# Mutating a minibinder against a pyridoxamine 5'-phosphate oxidase domain protein

This site posed a problem of mixed chemistry. A largely nonpolar helix lay alongside strands and loops bearing aromatic rings, lysines and exposed backbone, so a binder had to bury greasy surface without stranding polar groups. The target was a pyridoxamine 5'-phosphate oxidase N-terminal domain-containing protein from Microbacteriaceae, and the binder had 74 residues. All structures and binding effects here were model predictions, and experiments might show otherwise.

Target sequence: MSTSPLSALAAESYVLLTTFRQSGEAVSTPVWIAESPDGQVLVTTGTSSGKVKRIRNNPRIELVACDARGGIRGDSAPVQARAEIVSDADTRVVTDAALKAKYGIQFTAIRLANKFGSKKSGSVALRLSAVTVDEGARQPAGS

Starting binder: SSEEERRRAAERIAAEILALRFDAFGMFETLEEFREIVRRARESIDEEVEDPEERRELREAFEALERILEELLQ

Predicted structure:
């Protein structure tokens, strides 16, 4: 049984998450990613982040494995996906647990630093899902 | 062990935090603001973190990150 493209990406140390402005301009940032025990693929980000603003307007995203500085391996193909902004407490607990399990003390360091940020706001989870052909009016041509 | 291994671990944590500095948790907009956030986080470790080993690892990581940010801001 093969691993799905999103699950394969969730095993990488970093992925480059691309979100899109209303103009269509791409904005790419490296993010941490984890898969929960029940198979959800999750990213955490600040509630007021540019990523959240862009995803609210356009939930289409692209993901590709990267190094810590966002460098892409030349043989990597971007994965098309959708991001859902999820703020319920159960999903936040699941997301934090998955990230803590994967990144350990590094997760603790970022949570501590976040307490002193100028945009001290909560965090939300992004739940990622694959794009399928049965998602309707997404691409009118050739679908 | 030991001292060399701890230094490498601290530098790895610092590099990962630096790599996520943009918009990961909405913390800051400039490297100078980030340096201040890191300093305050380091100063709060004893109050915020109970585990002595985590305190030591976090202190070393934040100190390494402060050195990296100092170099970048020059």
């Amino acid at each position: 049984m093969s691993t799905s493209p999103l699950s394969a990406l969730a095993a990488e140390s970093y992925v480059l998450l691309t979100t899109f402005r209303q103009s269509g301009e791409a904005v790419s940032t490296p993010v941490w990613i984890a898969e929960s025990p029940d198979g959800q693929v999750l990213v955490t980000t600040g509630t007021s982040s540019g990523k959240v603003k862009r995803i609210r307007n356009n939930p289409r995203i692209e993901l590709v494995a990267c190094d810590a500085r966002g460098g892409i391996r030349g043989d990597s193909a971007p994965v098309q996906a959708r991001a859902e902004i999820v703020s319920d407490a159960d999903t936040r607990v699941v997301t934090d647990a998955a990230l803590k399990a994967k990144y350990g003390i590094q997760f603790t360091a970022i949570r501590l630093a976040n307490k002193f940020g100028s945009k001290k706001s909560g965090s939300v989870a992004l739940r990622l899902s694959a794009v399928t052909v049965d998602e309707g009016a997404r691409q009118p041509a050739g679908s | 062990s030991s001292e060399e291994e701890r230094r490498r671990a601290a530098e790895r944590i610092a590099a990962e935090i630096l790599a996520l500095r943009f918009d990961a948790f909405g913390m800051f907009e400039t490297l100078e603001e980030f340096r201040e956030i890191v300093r305050r986080a380091r100063e709060s470790i004893d109050e915020e973190v109970e585990d002595p080993e985590e305190r030591r690892e976090l202190r070393e990581a934040f100190e390494a990150l402060e050195r990296i940010l100092e170099e970048l801001l020059q």

Initially, binder helix 1 reached from the target's Tyr14 and Trp32 to its Ile110 and Lys51, while helices 2 and 3 covered the target helix between Ile105 and Phe116. Each candidate was made by mutating the reference, meaning the best design so far, and was compared with it.

## Candidate 1: p.Ala24Arg + p.Glu33Asp + p.Ile45Leu

In terms of predicted binding, this set was neither a gain nor a loss, and the reference stayed. In helix 1, Ala24 had made a backbone hydrogen bond to target Thr45, whereas arginine found no stable partner. The conservative helix 2 swaps changed little: position 33 remained unengaged, and position 45 still only grazed target Leu112.

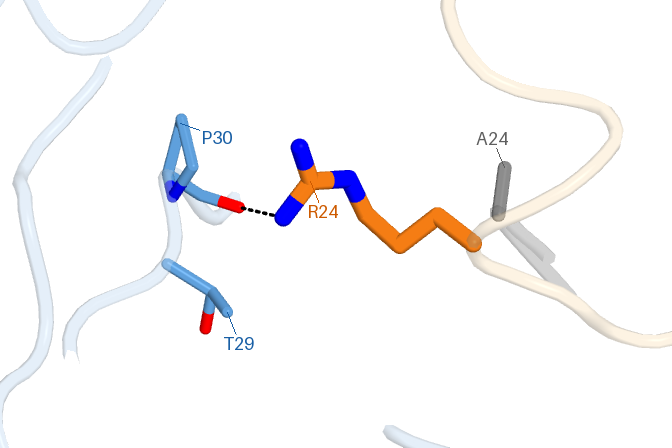
p.Ala24Arg near target Thr29 and Pro30, with the old binder laid onto the new pose, the old side chain gray, the new one orange and target residues blue. Throughout, dashed lines are the polar contacts of just the one model drawn; the description keeps to bonds found in a majority of the models.

## Candidate 2: p.Glu57Leu

With p.Glu57Leu in place, modelled binding was about the same as for the reference, which was retained. This helix 3 position went from brushing target Ile105 to resting against it, a natural pairing of aliphatic groups. The loss of binder Ala24's backbone bond to target Thr45 may have offset that.

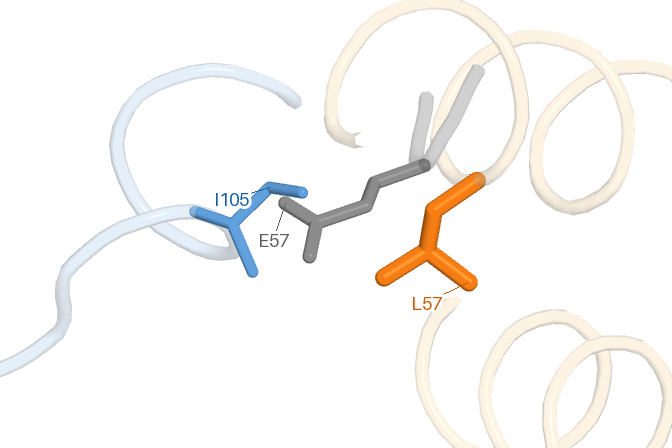
p.Glu57Leu beside target Ile105.

## Candidate 3: p.Leu20Phe + p.Glu33Asp

Following these mutations, the binder was predicted to bind as strongly as before, so neither was kept. Leu20 in helix 1 had lain against target Pro30 and Trp32. Phenylalanine spread across target Tyr14, Val31, Trp32 and Ile110, while Asp33 stayed unengaged. Binder Ala24 again lost its backbone bond, and the broader aromatic coverage brought no net benefit.

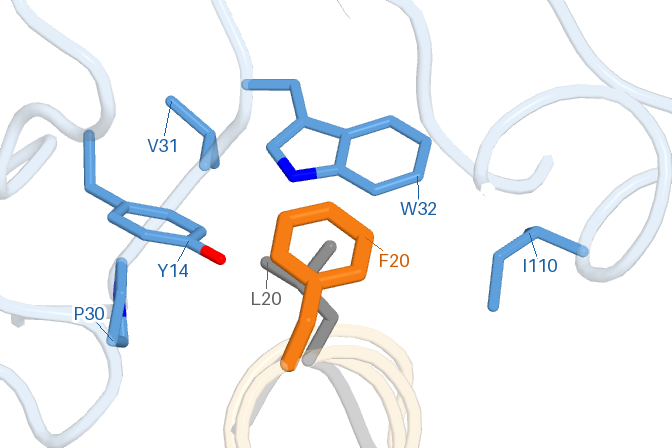
p.Leu20Phe among target Tyr14, Pro30, Val31, Trp32 and Ile110.

## Candidate 4: p.Leu20Arg + p.Glu57Arg

For computed binding, this pair was neither a step forward nor a step back, and the reference stood. Arg20 kept contact with target Trp32 but gave up Pro30, while Arg57 settled against target Ile105. Arginine's hydrocarbon stem can cover nonpolar surface, which may explain why both charges were tolerated.

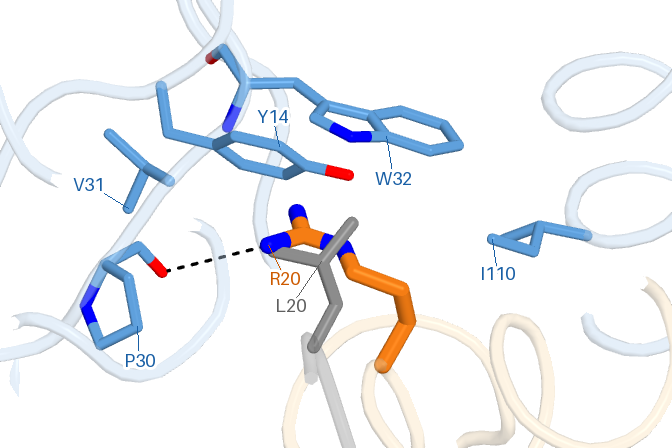
p.Leu20Arg with target Tyr14, Pro30, Val31, Trp32 and Ile110.

## Candidate 5: p.Ala41Trp

With p.Ala41Trp in place, predicted binding was weaker than for the reference, and the mutation was dropped. Ala41 in helix 2 had nestled against target Leu112, Ala113 and Phe116. The tryptophan variant could not be placed reliably on the target, suggesting that an indole was too large where the helices approached closely.

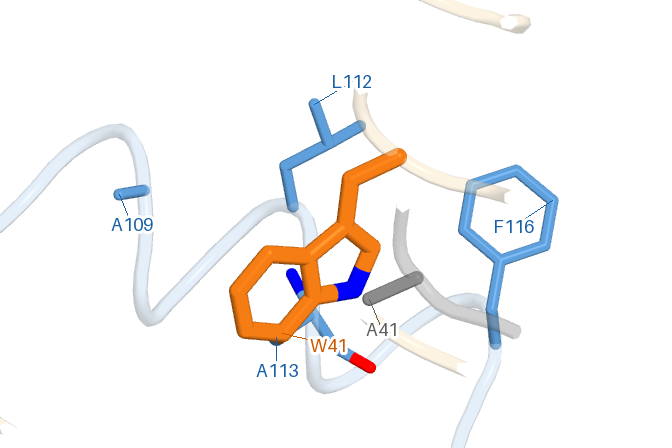
p.Ala41Trp with target Ala109, Leu112, Ala113 and Phe116.

## Candidate 6: p.Ala41Ile

Following p.Ala41Ile, the binder was expected to bind more weakly, and alanine stayed. The binding geometry was again uncertain, so no new contacts could be read. Isoleucine is smaller than tryptophan and suits greasy neighbours, so the likeliest inference was that this spot had little room beyond a methyl group.

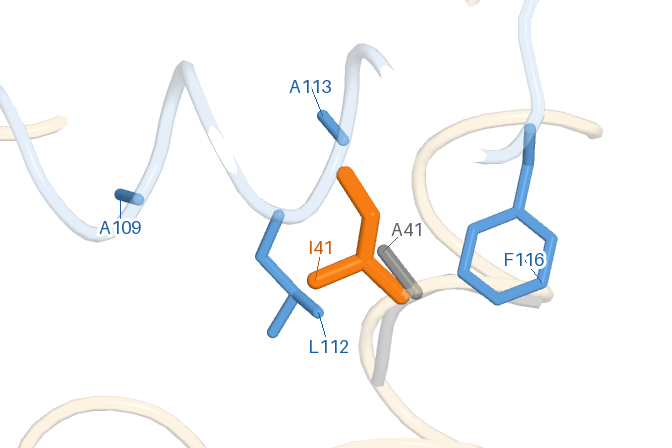
p.Ala41Ile, laid onto the earlier design's pose, with target Ala109, Leu112, Ala113 and Phe116.

## Candidate 7: p.Ile17Leu

In terms of predicted binding, p.Ile17Leu was an improvement, and it became the reference. Isoleucine in helix 1 had touched target Ile110, and leucine reached Ala109 as well. Binder Phe25 also gained contact with target Trp32. Since the two side chains are isomers, the benefit probably came from a better-fitting shape.

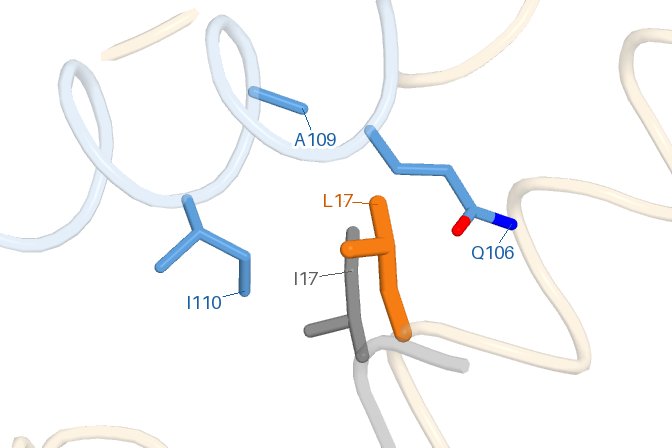
p.Ile17Leu with target Gln106, Ala109 and Ile110.

## Candidate 8: p.Ala24Phe + p.Glu57Gln

With this pair in place, modelled binding was stronger than for the reference, and both were carried forward. Ala24 had only skimmed target Thr44 and Thr45. Phenylalanine lay against target Trp32, Thr44 and Ile110, displacing binder Phe25 from Trp32 and Thr44. Gln57 met target Ile105 as glutamate had. The ring filling a largely nonpolar patch was a plausible cause, though neither mutation was tested alone.

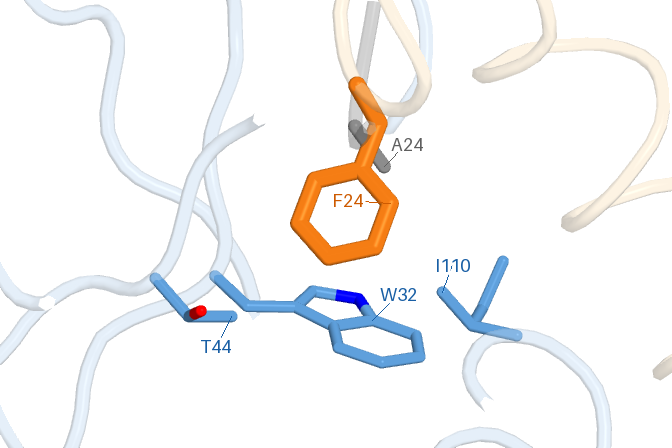
p.Ala24Phe against target Trp32, Thr44 and Ile110.

## Candidate 9: p.Phe25Leu + p.Phe28Leu + p.Glu29Asp

Following these mutations, the binder was predicted to bind more weakly, and the set was discarded. At the end of helix 1, Leu25 kept target Ala113 and Asn114 but lost Ile110. In the adjoining loop, position 28 still only grazed target Ser118, and Asp29 lost glutamate's salt bridge to target Lys119. Shorter reach at either 25 or 29 could have been responsible.

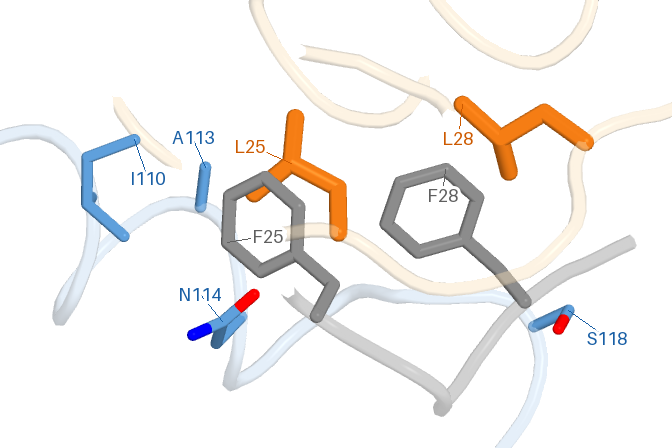
p.Phe25Leu and p.Phe28Leu with target Ile110, Ala113, Asn114 and Ser118.

## Candidate 10: p.Leu20Arg

For computed binding, p.Leu20Arg alone was a step backward, and the reference was unchanged. Arginine retained leucine's contacts with target Tyr14 and Trp32 but lost Pro30, and binder Glu54 lost a hydrogen bond to target Thr108. In this background, arginine apparently surrendered nonpolar contact without finding a polar partner.

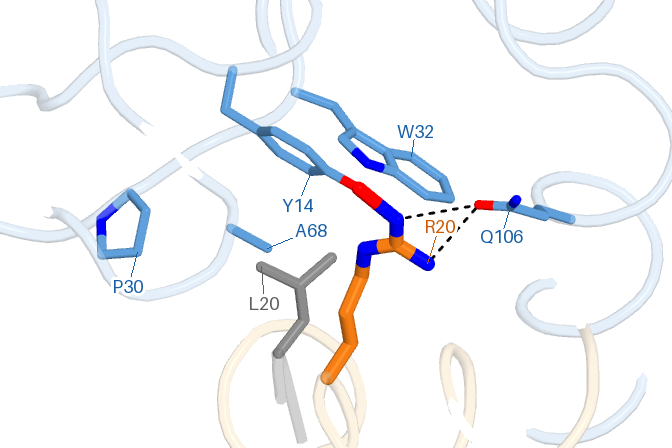
p.Leu20Arg with target Tyr14, Pro30, Trp32, Ala68 and Gln106.

## Candidate 11: p.Leu20Arg + p.Phe28Glu + p.Phe62Tyr

With these mutations in place, predicted binding was stronger, making this the new reference. This time Arg20 lay against target Pro30 and Trp32 and hydrogen-bonded to the backbone of Ala68. Glu28 had no stable partner, where phenylalanine had brushed target Ser118. In helix 3, Tyr62 preserved the ring's contacts with target Ala109 and Leu112 and added a hydrogen bond to the Ala109 backbone. Binder Glu16 also engaged target Trp32.

Because arginine alone had hurt the prediction, the gain seemed to depend on one or both companions.

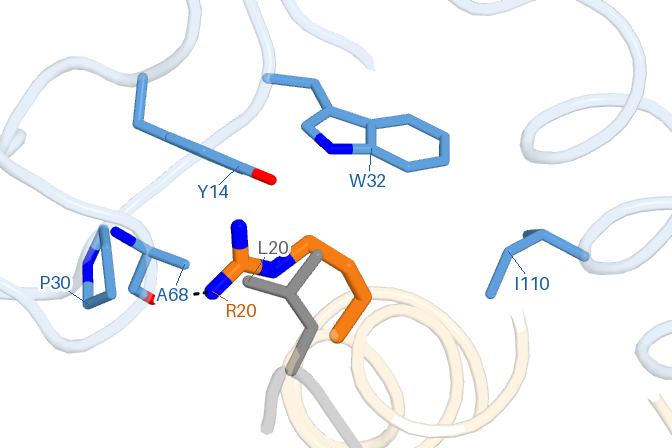
p.Leu20Arg with target Tyr14, Pro30, Trp32, Ala68 and Ile110.

## Candidate 12: p.Glu28Ile + p.Glu33Ile

Following this pair, the binder was expected to bind more weakly, and both glutamates stayed. Neither position held a lasting target contact before or after, so contacts did not explain the result. Removing negative charge near target Lys119, or exposing greasy side chains to water, may have mattered.

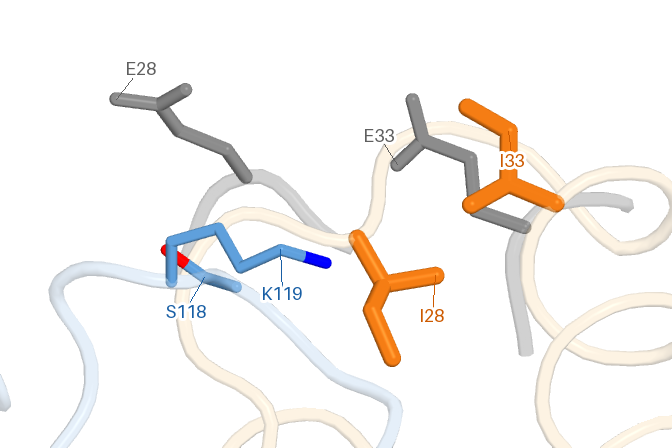
p.Glu28Ile and p.Glu33Ile near target Ser118 and Lys119.

## Candidate 13: p.Phe24Val + p.Met27Ile + p.Glu28Phe

In terms of modelled binding, this set was a large step backward and was rejected. Val24 retained target Ile110 but lost the contacts with Trp32 and Thr44 and a backbone hydrogen bond to Asn114. In the loop, Ile27 made only glancing contacts where methionine had held none steadily, and position 28 remained unengaged. Emptying the space filled by the Phe24 ring was a likely, though not isolated, cause.

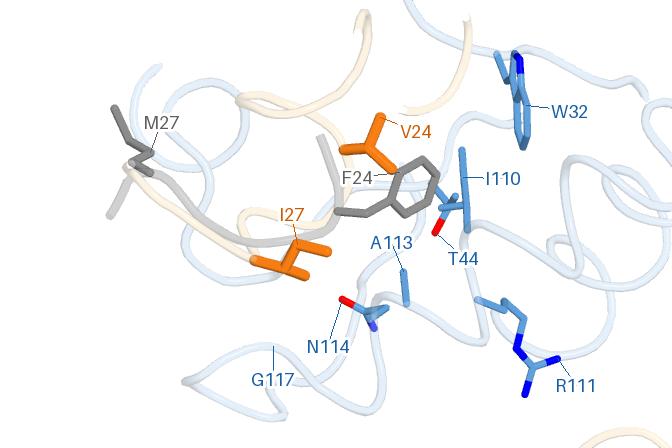
p.Phe24Val and p.Met27Ile with target Trp32, Thr44, Ile110, Arg111, Ala113, Asn114 and Gly117.

## Candidate 14: p.Ile13Pro + p.Phe25Tyr

With this pair in place, predicted binding was far weaker than for the reference, which stayed. Ile13 had rested on target Ile105, but proline only brushed target Ala68. Tyr25 hydrogen-bonded to target Asn114 while losing Ala113, and binder Glu16 let go of target Trp32. Proline lacks a backbone amide hydrogen and may have distorted helix 1, although tyrosine's share was unknown.

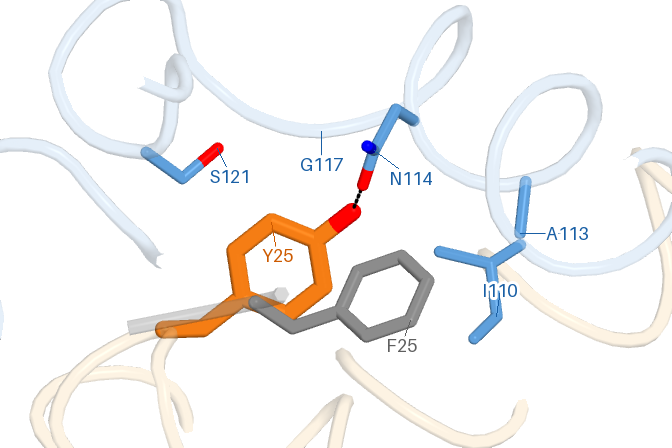
p.Phe25Tyr with target Ile110, Ala113, Asn114, Gly117 and Ser121.

## Candidate 15: p.Arg20Leu + p.Asp23Phe + p.Glu28Phe

Following these mutations, computed binding weakened, and none was kept. Leu20 touched target Tyr14 and Trp32 but lost Pro30 and the bond to Ala68. Asp23 in helix 1 had formed a salt bridge with target Lys51 and backbone bonds to Thr45 and Gly46, all exchanged for a phenylalanine contact with Val31. Phe28 merely skimmed target Ser118. Added grease seemed a poor substitute for these polar links.

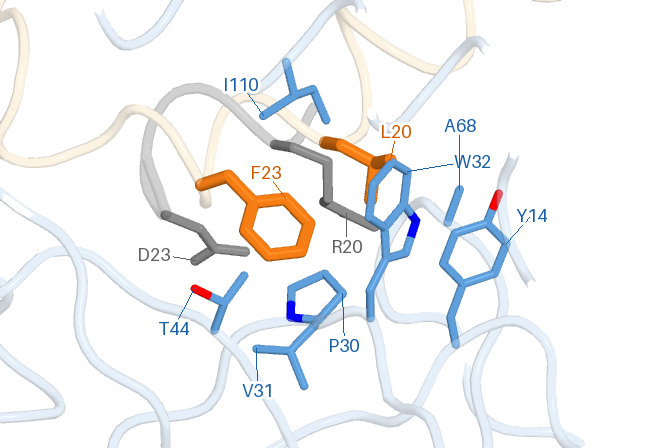
p.Arg20Leu and p.Asp23Phe with target Tyr14, Pro30, Val31, Trp32, Thr44, Ala68 and Ile110.

## Candidate 16: p.Leu17Val + p.Ser44Lys

For predicted binding, this pair was an improvement, and it became the reference. Val17 kept leucine's contacts with target Ala109 and Ile110, and Lys44 in helix 2 met target Phe116 as serine had. The unchanged partners left the gain unexplained. Lysine's long chain might cover an aromatic ring better, but its effect was not separated from valine's.

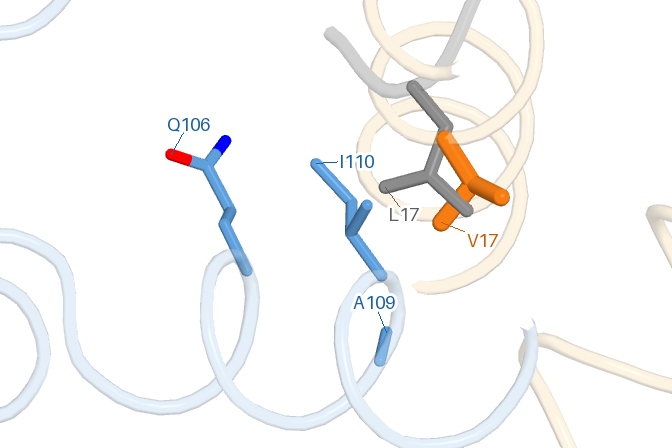
p.Leu17Val with target Gln106, Ala109 and Ile110.

## Candidate 17: p.Glu16Lys + p.Gly26Pro

With this pair in place, modelled binding was far weaker, and the reference was retained. Lys16 in helix 1 still hydrogen-bonded to target Tyr14 but lost Trp32. Loop residue 26 went from grazing target Gly46 to contacting Lys120. Binder Arg20, Phe24 and Phe25 lost their links to target Ala68, Trp32 and Ile110, respectively. Either the charge reversal or the stiffened loop could have unseated this segment.

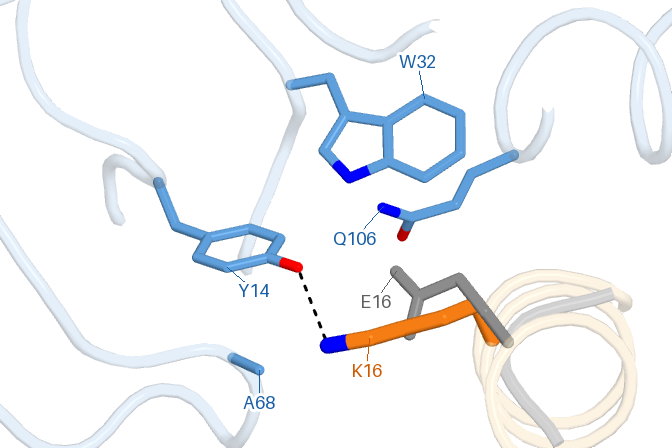
p.Glu16Lys with target Tyr14, Trp32, Ala68 and Gln106.

## Candidate 18: p.Ile37Val

Following p.Ile37Val, the binder was predicted to bind more strongly, and this became the reference. In helix 2, valine kept isoleucine's contacts with target Ala113, Phe116 and Gly117. Elsewhere, the backbone of binder Phe24 gained hydrogen bonds to target Thr44 and Gly46, and binder Glu28 reached target Lys119. Trimming a methylene may have let the binder seat more closely.

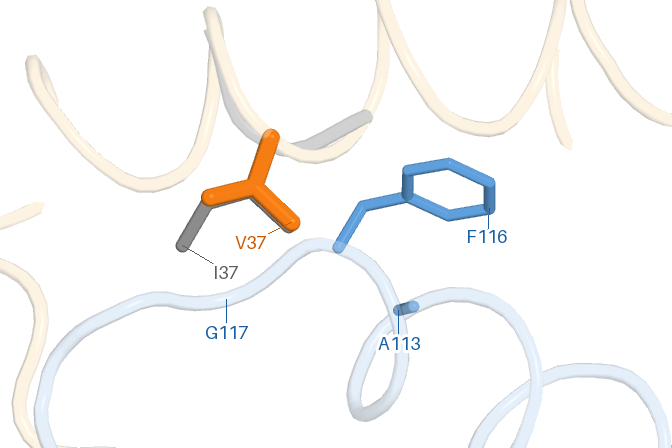
p.Ile37Val against target Ala113, Phe116 and Gly117.

## Candidate 19: p.Ile13Phe + p.Tyr62Ile

In terms of predicted binding, this pair was a large step backward, and neither was kept. Ile13 had contacted target Ile105 and Gln106, while Tyr62 had covered target Ala109 and Leu112 and bonded to the backbone of Ala109 and Ala113. The variant had no dependable placement. Crowding at 13 or loss of the ring and hydroxyl at 62 were both plausible causes.

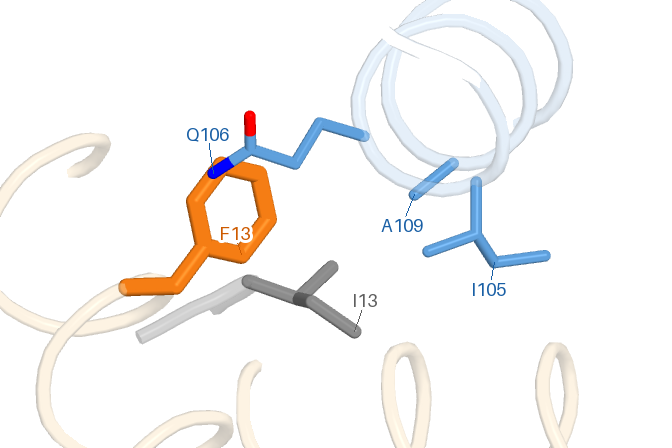
p.Ile13Phe, laid onto the earlier design's pose, with target Ile105, Gln106 and Ala109.

## The final design

Candidate 18 was the best overall, with a confidently modelled interface and far better predicted binding than the start. It carried p.Ile17Val + p.Leu20Arg + p.Ala24Phe + p.Phe28Glu + p.Ile37Val + p.Ser44Lys + p.Glu57Gln + p.Phe62Tyr.

Final binder: SSEEERRRAAERIAAEVLARRFDFFGMEETLEEFREVVRRAREKIDEEVEDPEERRQLREAYEALERILEELLQ

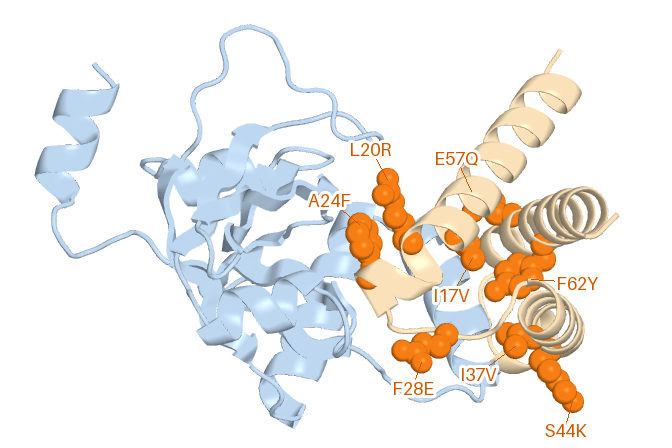
The whole final complex, with the target pale blue, the binder pale orange and side chains that differ from the start as orange spheres.

## What the predictions favored

Along the target helix, the predictions favored snug nonpolar side chains: binder Ile13, Val17 and Leu58 over target Ile105 to Ile110, and compact Val37 and Ala41 facing target Leu112 to Gly117. The best design placed aromatic rings at binder positions 24 and 25, around target Trp32, Thr44 and Ile110, and Tyr62 where its hydroxyl could reach target backbone.

Polar groups completed the interface. Binder Glu16 bonded to target Tyr14 and Trp32, and the backbone at binder 23 and 24 bonded to target Thr44 through Gly46. Binder Asp23, Glu33, Glu48 and Glu54 paired with target Lys51, Lys119, Lys115 and Lys100, respectively, with binder Glu28 and Glu29 also beside Lys119. Arg20 was favored only in combination, and position 57 tolerated varied side chains.

The clearest thing to avoid was added bulk at binder position 41. With less certainty, since the mutations came in groups, the predictions also disfavored shrinking the rings at 24, 25 or 62, proline at 13 or 26, and replacing the acidic residues of helix 1 and the loop region with greasy or basic ones.